# Changing a minibinder against a RelE family toxin

The target is a bacterial RelE family toxin from a type II toxin-antitoxin system.

Target sequence: MCLREARLISAWIRKNLEGCTDLRLHGKPLTGDRAEQWRYRVGNYRILAEISDEDERVTILVLKIGDRKDIYND

Starting binder, 73 residues: PSLEEEVARVREQVSEEMKANVKRKDEKAVRKAQRDAIKKVKEIIKEFGDSEESRRAYQRMQIEMLRDYVLLL

Modelled complex:
């Protein structure tokens, strides 16, 4: 991933997730054995994340960022 | 020290830790660093008290940490 693409994704995160009360609203849950995993779409890139609700606070942990063709190959 | 100063210290620490572990391609260490930073911030908030200020500081810290991680990739 080049710096230009990293900056586009960083800007997307700031625009769409900063100050958001529901981080799940912008993503889509994964199915099957990937419980509590979510993905966000940013152009041709995907952000794979784990979202949990502990202590009434939403925690997001980014697991992987990559092109849509590659992100599901693990 | 203020709430914001304590949270900023944690974010600076995790940003450096993520940088080192991304360079080594140690993804498990990166995730652990992120989890540990979140725990530290939750502890700081318990000390300072639950408020709208603390909730915003928690959310902002998480988002800034994710943006820092993206820029390291």
């Amino acid at each position: 991933m080049c710096l230009r693409e990293a900056r586009l994704i960083s800007a997307w995160i700031r625009k769409n997730l900063e100050g958001c009360t529901d981080l799940r609203l912008h993503g889509k849950p994964l199915t099957g054995d990937r419980a509590e995993q979510w993905r966000y779409r940013v152009g041709n890139y995907r952000i794979l994340a784990e979202i949990s609700d502990e202590d009434e606070r939403v925690t997001i942990l980014v697991l992987k960022i990559g092109d849509r063709k590659d992100i599901y190959n693990d | 020290p203020s709430l914001e100063e304590e949270v900023a210290r944690v974010r600076e620490q995790v940003s450096e830790e993520m940088k080192a572990n991304v360079k080594r391609k140690d993804e498990k260490a990166v995730r652990k660093a992120q989890r540990d930073a979140i725990k530290k911030v939750k502890e700081i908030i318990k000390e300072f008290g639950d408020s709208e200020e603390s909730r915003r500081a928690y959310q902002r810290m998480q988002i800034e940490m994710l943006r820092d991680y993206v820029l390291l990739l």

Every structure and binding outcome here is a computed prediction, and none comes from an assay.

## Arg35Leu + Ile38Val + Tyr58Gln + Ile63Lys

The binder's Arg35 forms a salt bridge with target Glu50 and rests on Leu61. Ile38 touches target Thr59, Tyr58 lies against target Arg57 and hydrogen-bonds to Thr59, and Ile63 meets target Leu17 and Glu18.

Together, these changes are likely a large setback. The variant has no reliable pose, so no single change can be blamed, and the starting design remains the running best.

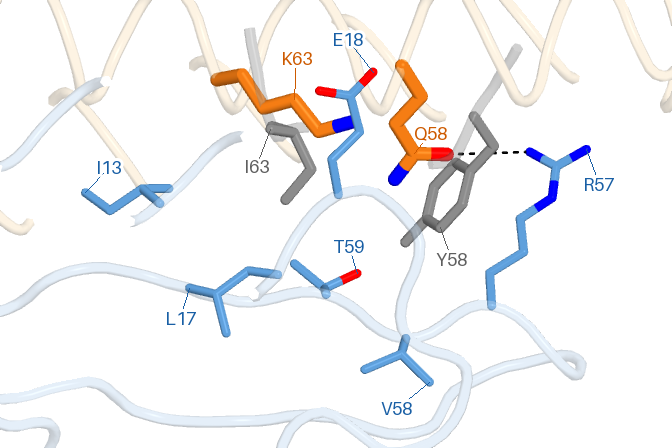
Ile63Lys and Tyr58Gln near target Leu17, Glu18, Arg57 and Thr59, with old side chains gray, new ones orange and target residues blue. These views use one predicted model apiece and draw its polar contacts as dashes; the description keeps to bonds found in a majority of the models.

## Gln59Met

Gln59, in the binder's third helix, touches target Gly19 and hydrogen-bonds to the backbone of Cys20.

After Gln59Met, the binder is predicted to hold on about as tightly as the running best does. Methionine reaches target Leu23, and binder Tyr69 picks up target Ile65. Hydrophobic contact may simply offset the lost hydrogen bond. The change is not kept.

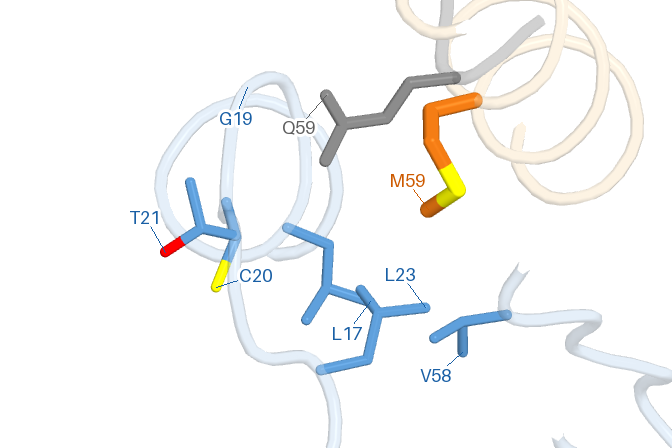
Gln59Met with target Gly19, Cys20 and Leu23.

## Arg31Glu + Arg55Tyr + Ile63Lys + Leu66Tyr

The binder's Arg31 grazes target Val62 and Leu63, and Arg55 brushes target Glu56. Ile63 sits on target Leu17 and Glu18, and Leu66 on target Ile60 and Val62.

With this set, the binder ends up binding worse in the model, and the set is dropped. Its placement on the target is uncertain. Both poorly placed variants share Ile63Lys, which would put a charge beside greasy Leu17, but neither isolates it.

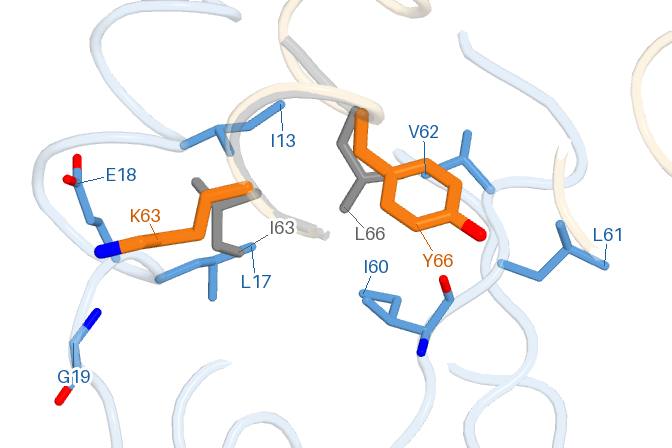
Leu66Tyr and Ile63Lys laid onto the earlier design's pose, near target Leu17, Glu18, Ile60 and Val62.

## Ile38Val

Ile38, in the binder's second helix, leans on Thr59 in a target strand.

The model suggests that Ile38Val leaves affinity where it was. Valine still reaches Thr59, so isoleucine's extra carbon seems dispensable. The running best is unchanged.

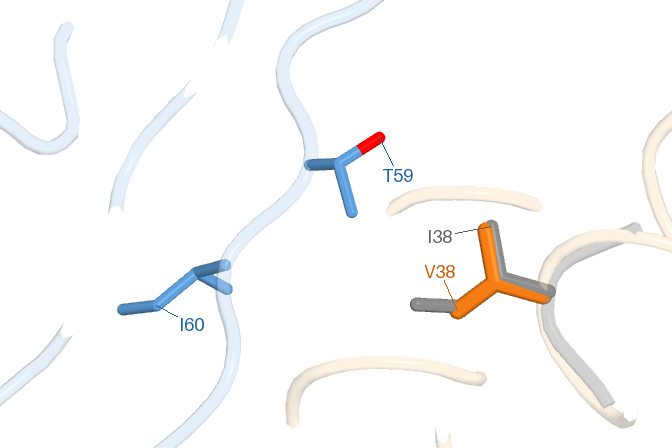
Ile38Val with target Thr59 and Ile60.

## Leu66Met

Leu66, in the binder's third helix, sits against the target's strand residues Ile60 and Val62.

Should the binder carry Leu66Met, its affinity is expected to rise. Methionine keeps those partners and adds Ile13 and Leu17 on the target's helix, while binder Gln34 gains a hydrogen bond to the backbone of target Val62. The longer, flexible side chain probably spans the hydrophobic space between helix and strand better. This variant becomes the running best.

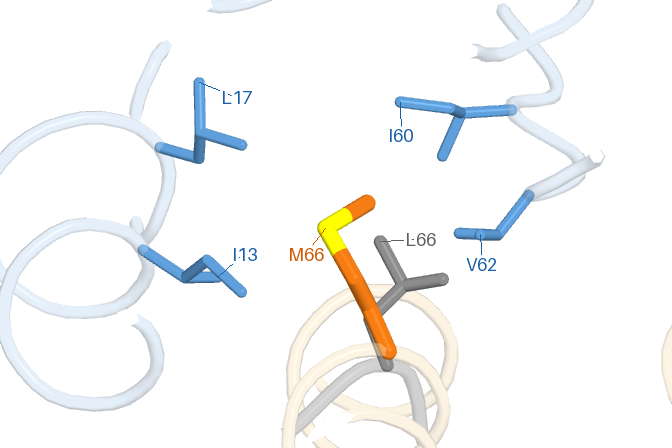
Leu66Met among target Ile13, Leu17, Ile60 and Val62.

## Arg67Asn

The binder's Arg67 hydrogen-bonds to the side chain and backbone of target Ser10. It also lies along Ile13 and Arg14, despite sharing Arg14's positive charge.

Arg67Asn is likely a setback. Asparagine keeps a hydrogen bond to Ser10 and still touches Arg14, but loses the backbone bond and Ile13. Relief from the like charge apparently does not cover those losses, so Arg67 stays.

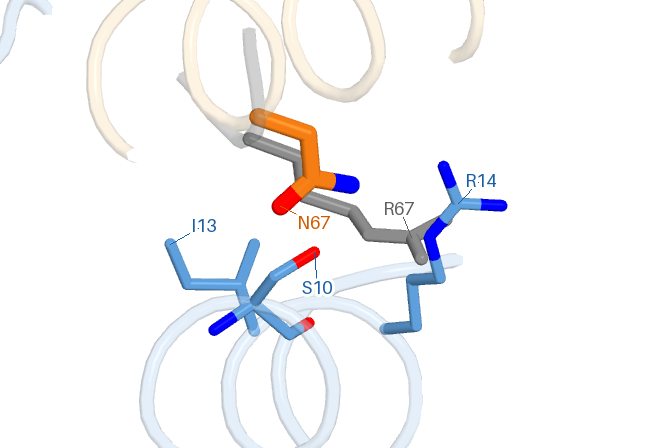
Arg67Asn with target Ser10, Ile13 and Arg14.

## Gln59Met, with Met66 in place

In the running best, Gln59 hydrogen-bonds to the backbone of target Cys20.

After Gln59Met, the binder is predicted to hold on far more tightly than the running best does. Methionine again finds target Leu23, while binder Tyr69 gains target Ile65 and binder Glu27 gains target Lys64. The two methionines may form a more continuous hydrophobic face, though the contacts do not fully explain why this change was neutral alongside Leu66. Met59 is carried forward.

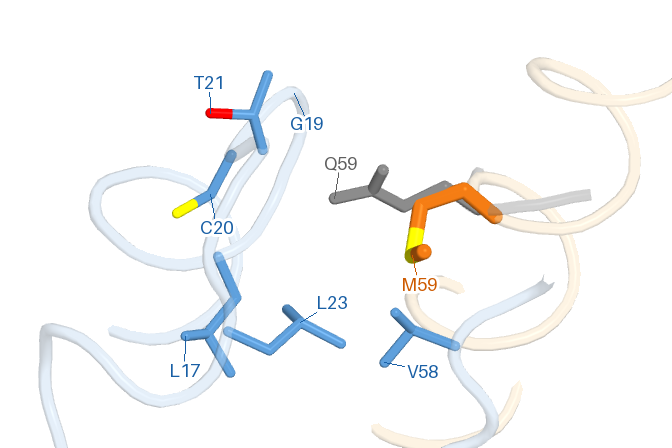
Gln59Met with target Leu17, Cys20, Leu23 and Val58.

## Gln62Glu

The binder's Gln62 hydrogen-bonds to the backbone of target Val58 and Ile60, and rests against Ile60.

As for Gln62Glu, the modelled binder ends up binding worse. The bond to Ile60 survives, but the one to Val58 goes. Glutamine's amide can both donate and accept hydrogen bonds, whereas charged glutamate only accepts, which probably suits an exposed strand edge less well. Gln62 stays.

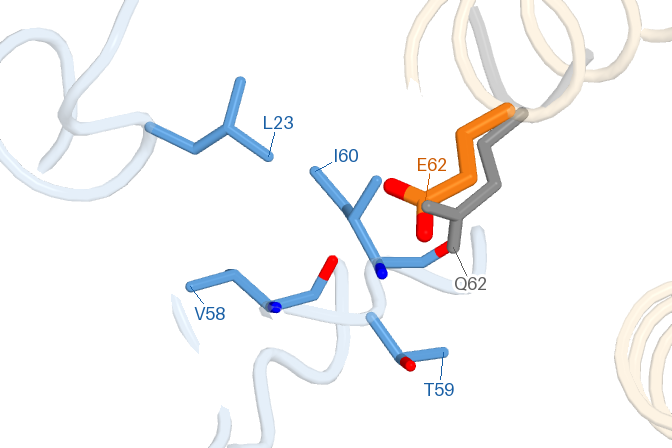
Gln62Glu beside target Val58, Thr59 and Ile60.

## Leu73Gln

Leu73, the binder's last residue, touches target Met1 and Ile65.

The model suggests that Leu73Gln leaves affinity far lower than before. Glutamine keeps Met1 but loses Ile65, and distant contacts shift too, with binder Lys42 losing a salt bridge to target Asp55. This design may lean on its hydrophobic tip to stay seated. The change is discarded.

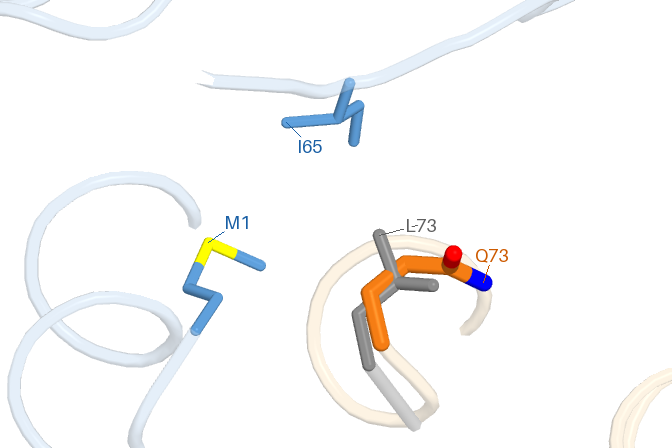
Leu73Gln with target Met1 and Ile65.

## Arg55His + Glu64Arg + Leu71Phe + Leu73Ala

The binder's Arg55 sits near the like-charged target Arg57, and Glu64 has no steady partner. Leu71 touches target Ala6, Arg7 and Ser10, while Leu73 touches target Met1 and Ile65.

Should the binder carry these changes, its predicted affinity rises. Arg64 forms a salt bridge with target Glu18, and Phe71 extends the old contacts to target Leu3. His55 and Ala73 make no lasting contact. Better charge matching and a broader hydrophobic surface plausibly outweigh the loss of Leu73, though this variant cannot divide the credit. It becomes the running best.

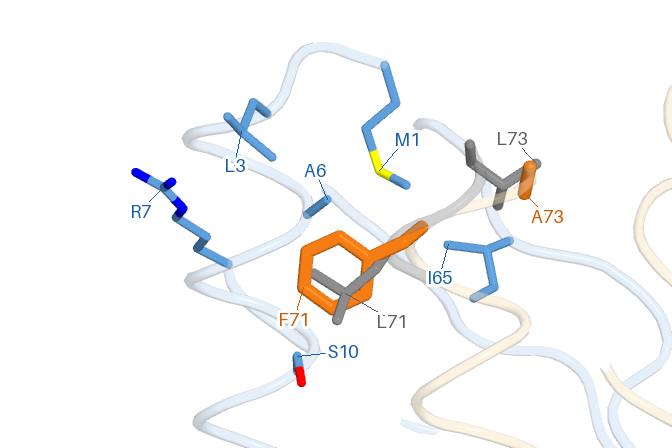
Leu71Phe and Leu73Ala with target Met1, Leu3, Ala6, Arg7, Ser10 and Ile65.

## His55Gln + Tyr58Thr + Gln62Thr + Arg67Ser

The binder's His55 has no steady partner, Tyr58 covers target Arg57 and Val58, and Gln62 bonds to the backbone of target Val58 and Ile60. Arg67 contacts target Ser10, Ile13 and Arg14, and now also pairs with Glu18.

This combination is likely a setback. Gln55 reaches target Glu56, but neither threonine bonds to the Val58 backbone, and Ser67 only skims the target's helix. The shorter side chains probably give up too much between them. None of the changes is kept.

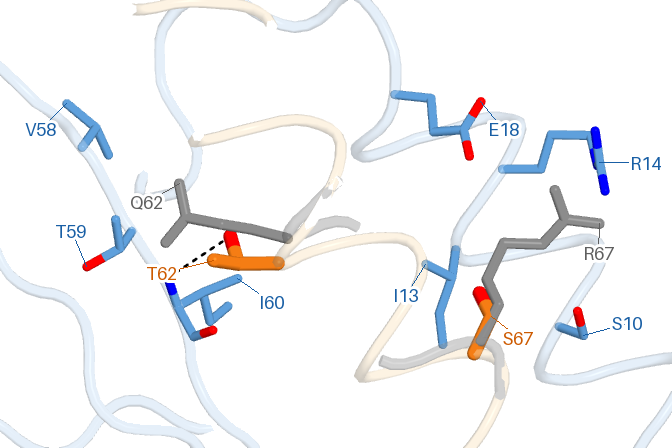
Arg67Ser and Gln62Thr with target Ser10, Ile13, Arg14, Glu18, Val58 and Ile60.

## Ala73Gln

Ala73, at the binder's tip, makes no consistent contact with the target.

After Ala73Gln, the binder is expected to hold on about as tightly as the running best does. Glutamine touches target Met1, to little effect. Its earlier cost therefore seems to reflect losing leucine in that design more than any clash from glutamine. Ala73 stays.

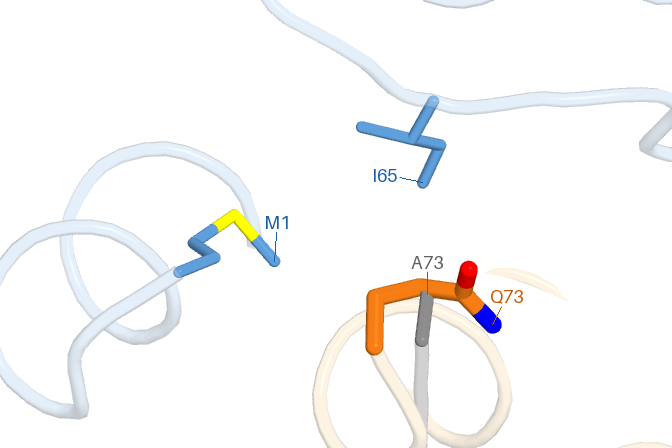
Ala73Gln with target Met1 and Ile65.

## Phe71Leu

The binder's Phe71 lies over Leu3, Ala6, Arg7 and Ser10 on the target's helix.

As for Phe71Leu, the binder ends up binding worse in the prediction. Leucine keeps the other partners but falls short of Leu3. This reversal isolates one of the earlier grouped changes and suggests that the larger ring contributes. Phe71 stays.

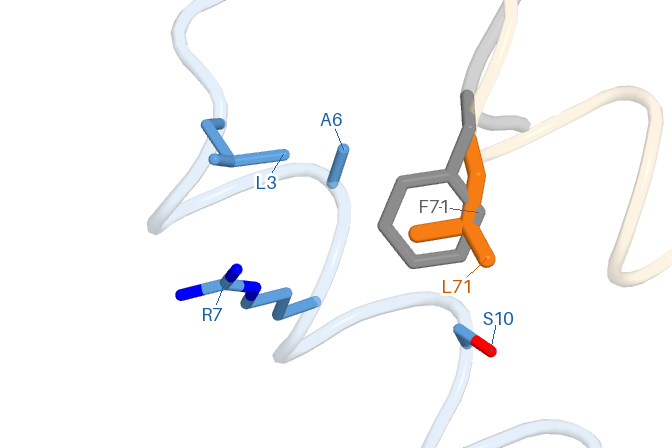
Phe71Leu with target Leu3, Ala6, Arg7 and Ser10.

## Val70Ala

The binder's Val70 nestles against target Ala6, Ile9 and Ile65.

The model suggests that Val70Ala leaves affinity about where it was. Alanine only grazes those residues, while binder Tyr69 gains target Lys64. The contacts do not clearly explain why the lost packing costs so little. The running best keeps valine.

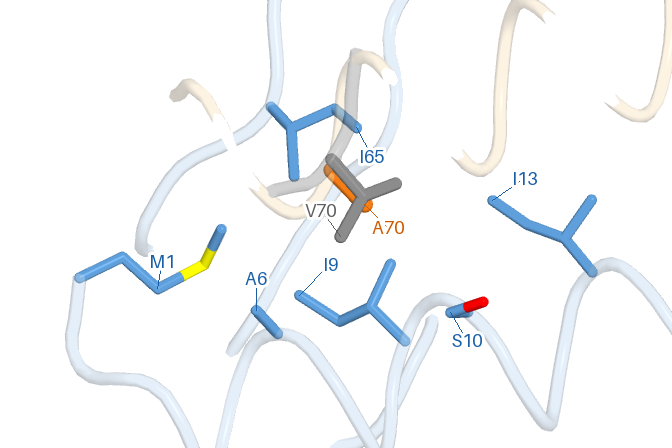
Val70Ala with target Ala6, Ile9 and Ile65.

## Arg67Asp

The binder's Arg67 bonds to target Ser10, pairs with Glu18, and lies along Ile13 and the like-charged Arg14.

Should the binder carry Arg67Asp, its affinity is predicted to hold steady. Aspartate keeps a hydrogen bond to Ser10 and forms a salt bridge with Arg14. That bridge may repay the lost contacts in a way that neutral asparagine, tested in an earlier design, could not. Arg67 is retained.

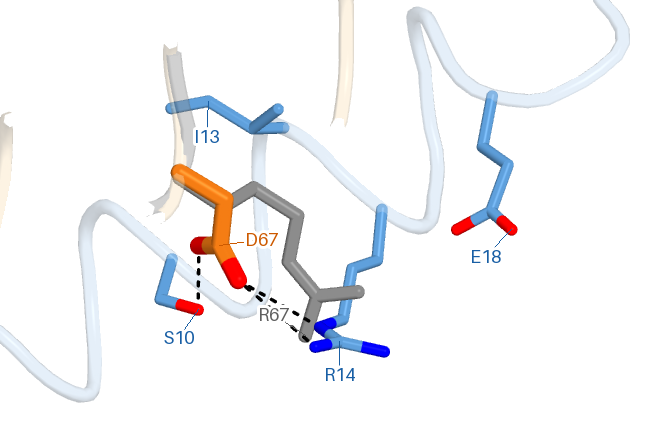
Arg67Asp with target Ser10, Ile13, Arg14 and Glu18.

## Arg35Lys

Arg35, in the binder's second helix, pairs with target Glu50 and rests on Leu61.

Arg35Lys is likely a wash. Lysine keeps Leu61, and binder Arg31 takes over the salt bridge with Glu50, which probably cushions the change. The running best stands.

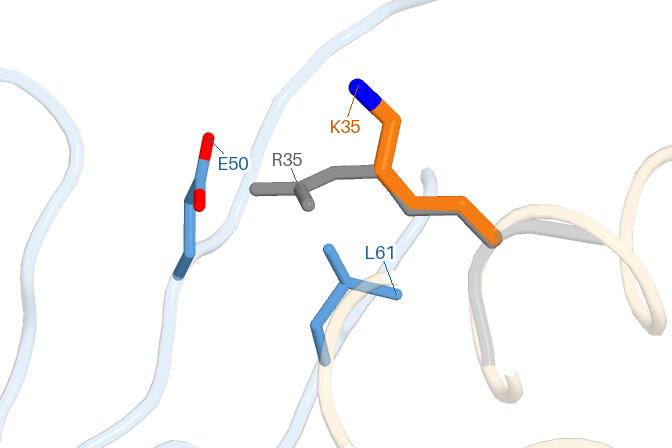
Arg35Lys with target Glu50 and Leu61.

## Tyr58Asp

The binder's Tyr58 lies against target Arg57 and Val58 and hydrogen-bonds to the Val58 backbone.

After Tyr58Asp, the binder is predicted to hold on more loosely than the running best does. Aspartate hardly reaches either residue and forms no salt bridge with Arg57, while binder Lys42 loses its bridge to target Glu54. Tyrosine's reach and surface seem to matter more here than an opposite charge. Tyr58 stays.

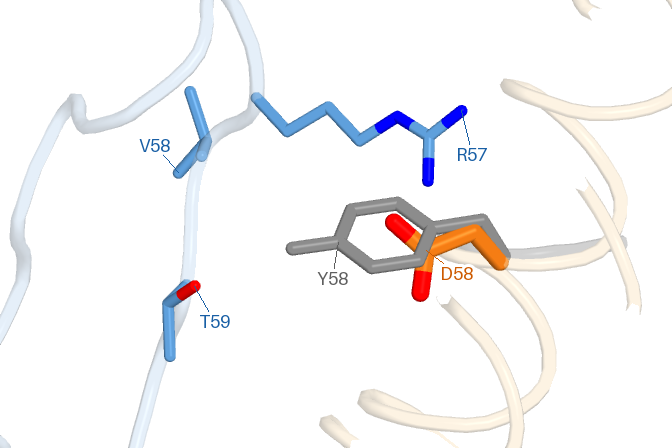
Tyr58Asp with target Arg57, Val58 and Thr59.

## What this target wants from a binder

The best design overall carries Arg55His + Gln59Met + Glu64Arg + Leu66Met + Leu71Phe + Leu73Ala. It is predicted to bind far better than the start, with a confidently modelled interface.

Final binder: PSLEEEVARVREQVSEEMKANVKRKDEKAVRKAQRDAIKKVKEIIKEFGDSEESHRAYMRMQIRMMRDYVFLA

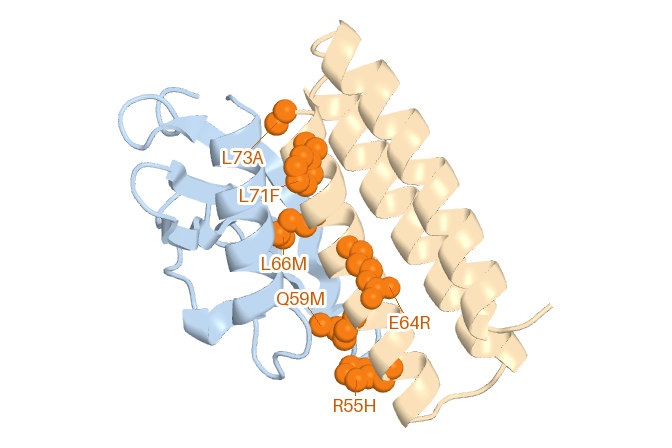
The final complex, with the target pale blue, the binder pale orange and side chains that differ from the start as orange spheres.

The predictions favor a hydrophobic face along the binder's third helix. Met66 spans target Ile13, Ile60 and Val62, Met59 reaches target Leu23 and helps once Met66 is present, and Phe71 extends to target Leu3. Along the target's strand, they favor Gln62 for its backbone hydrogen bonds and Tyr58 for its reach over Arg57 and Val58.

Around that face, the model supports charged side chains with a partner. Position 67 accepts arginine or aspartate, each bonding to target Ser10 and finding an opposite charge. Arg64 pairs with target Glu18, though its benefit is never isolated. Positions 35, 38 and 70 tolerate modest substitutions.

The predictions argue against acids at 58 or 62, asparagine at 67 and a return to leucine at 71. Lysine at 63 is suspect, but appears only in combinations. Position 73 depends on context: replacing its leucine with glutamine is costly in an earlier design, yet alanine and glutamine serve about equally in the final one.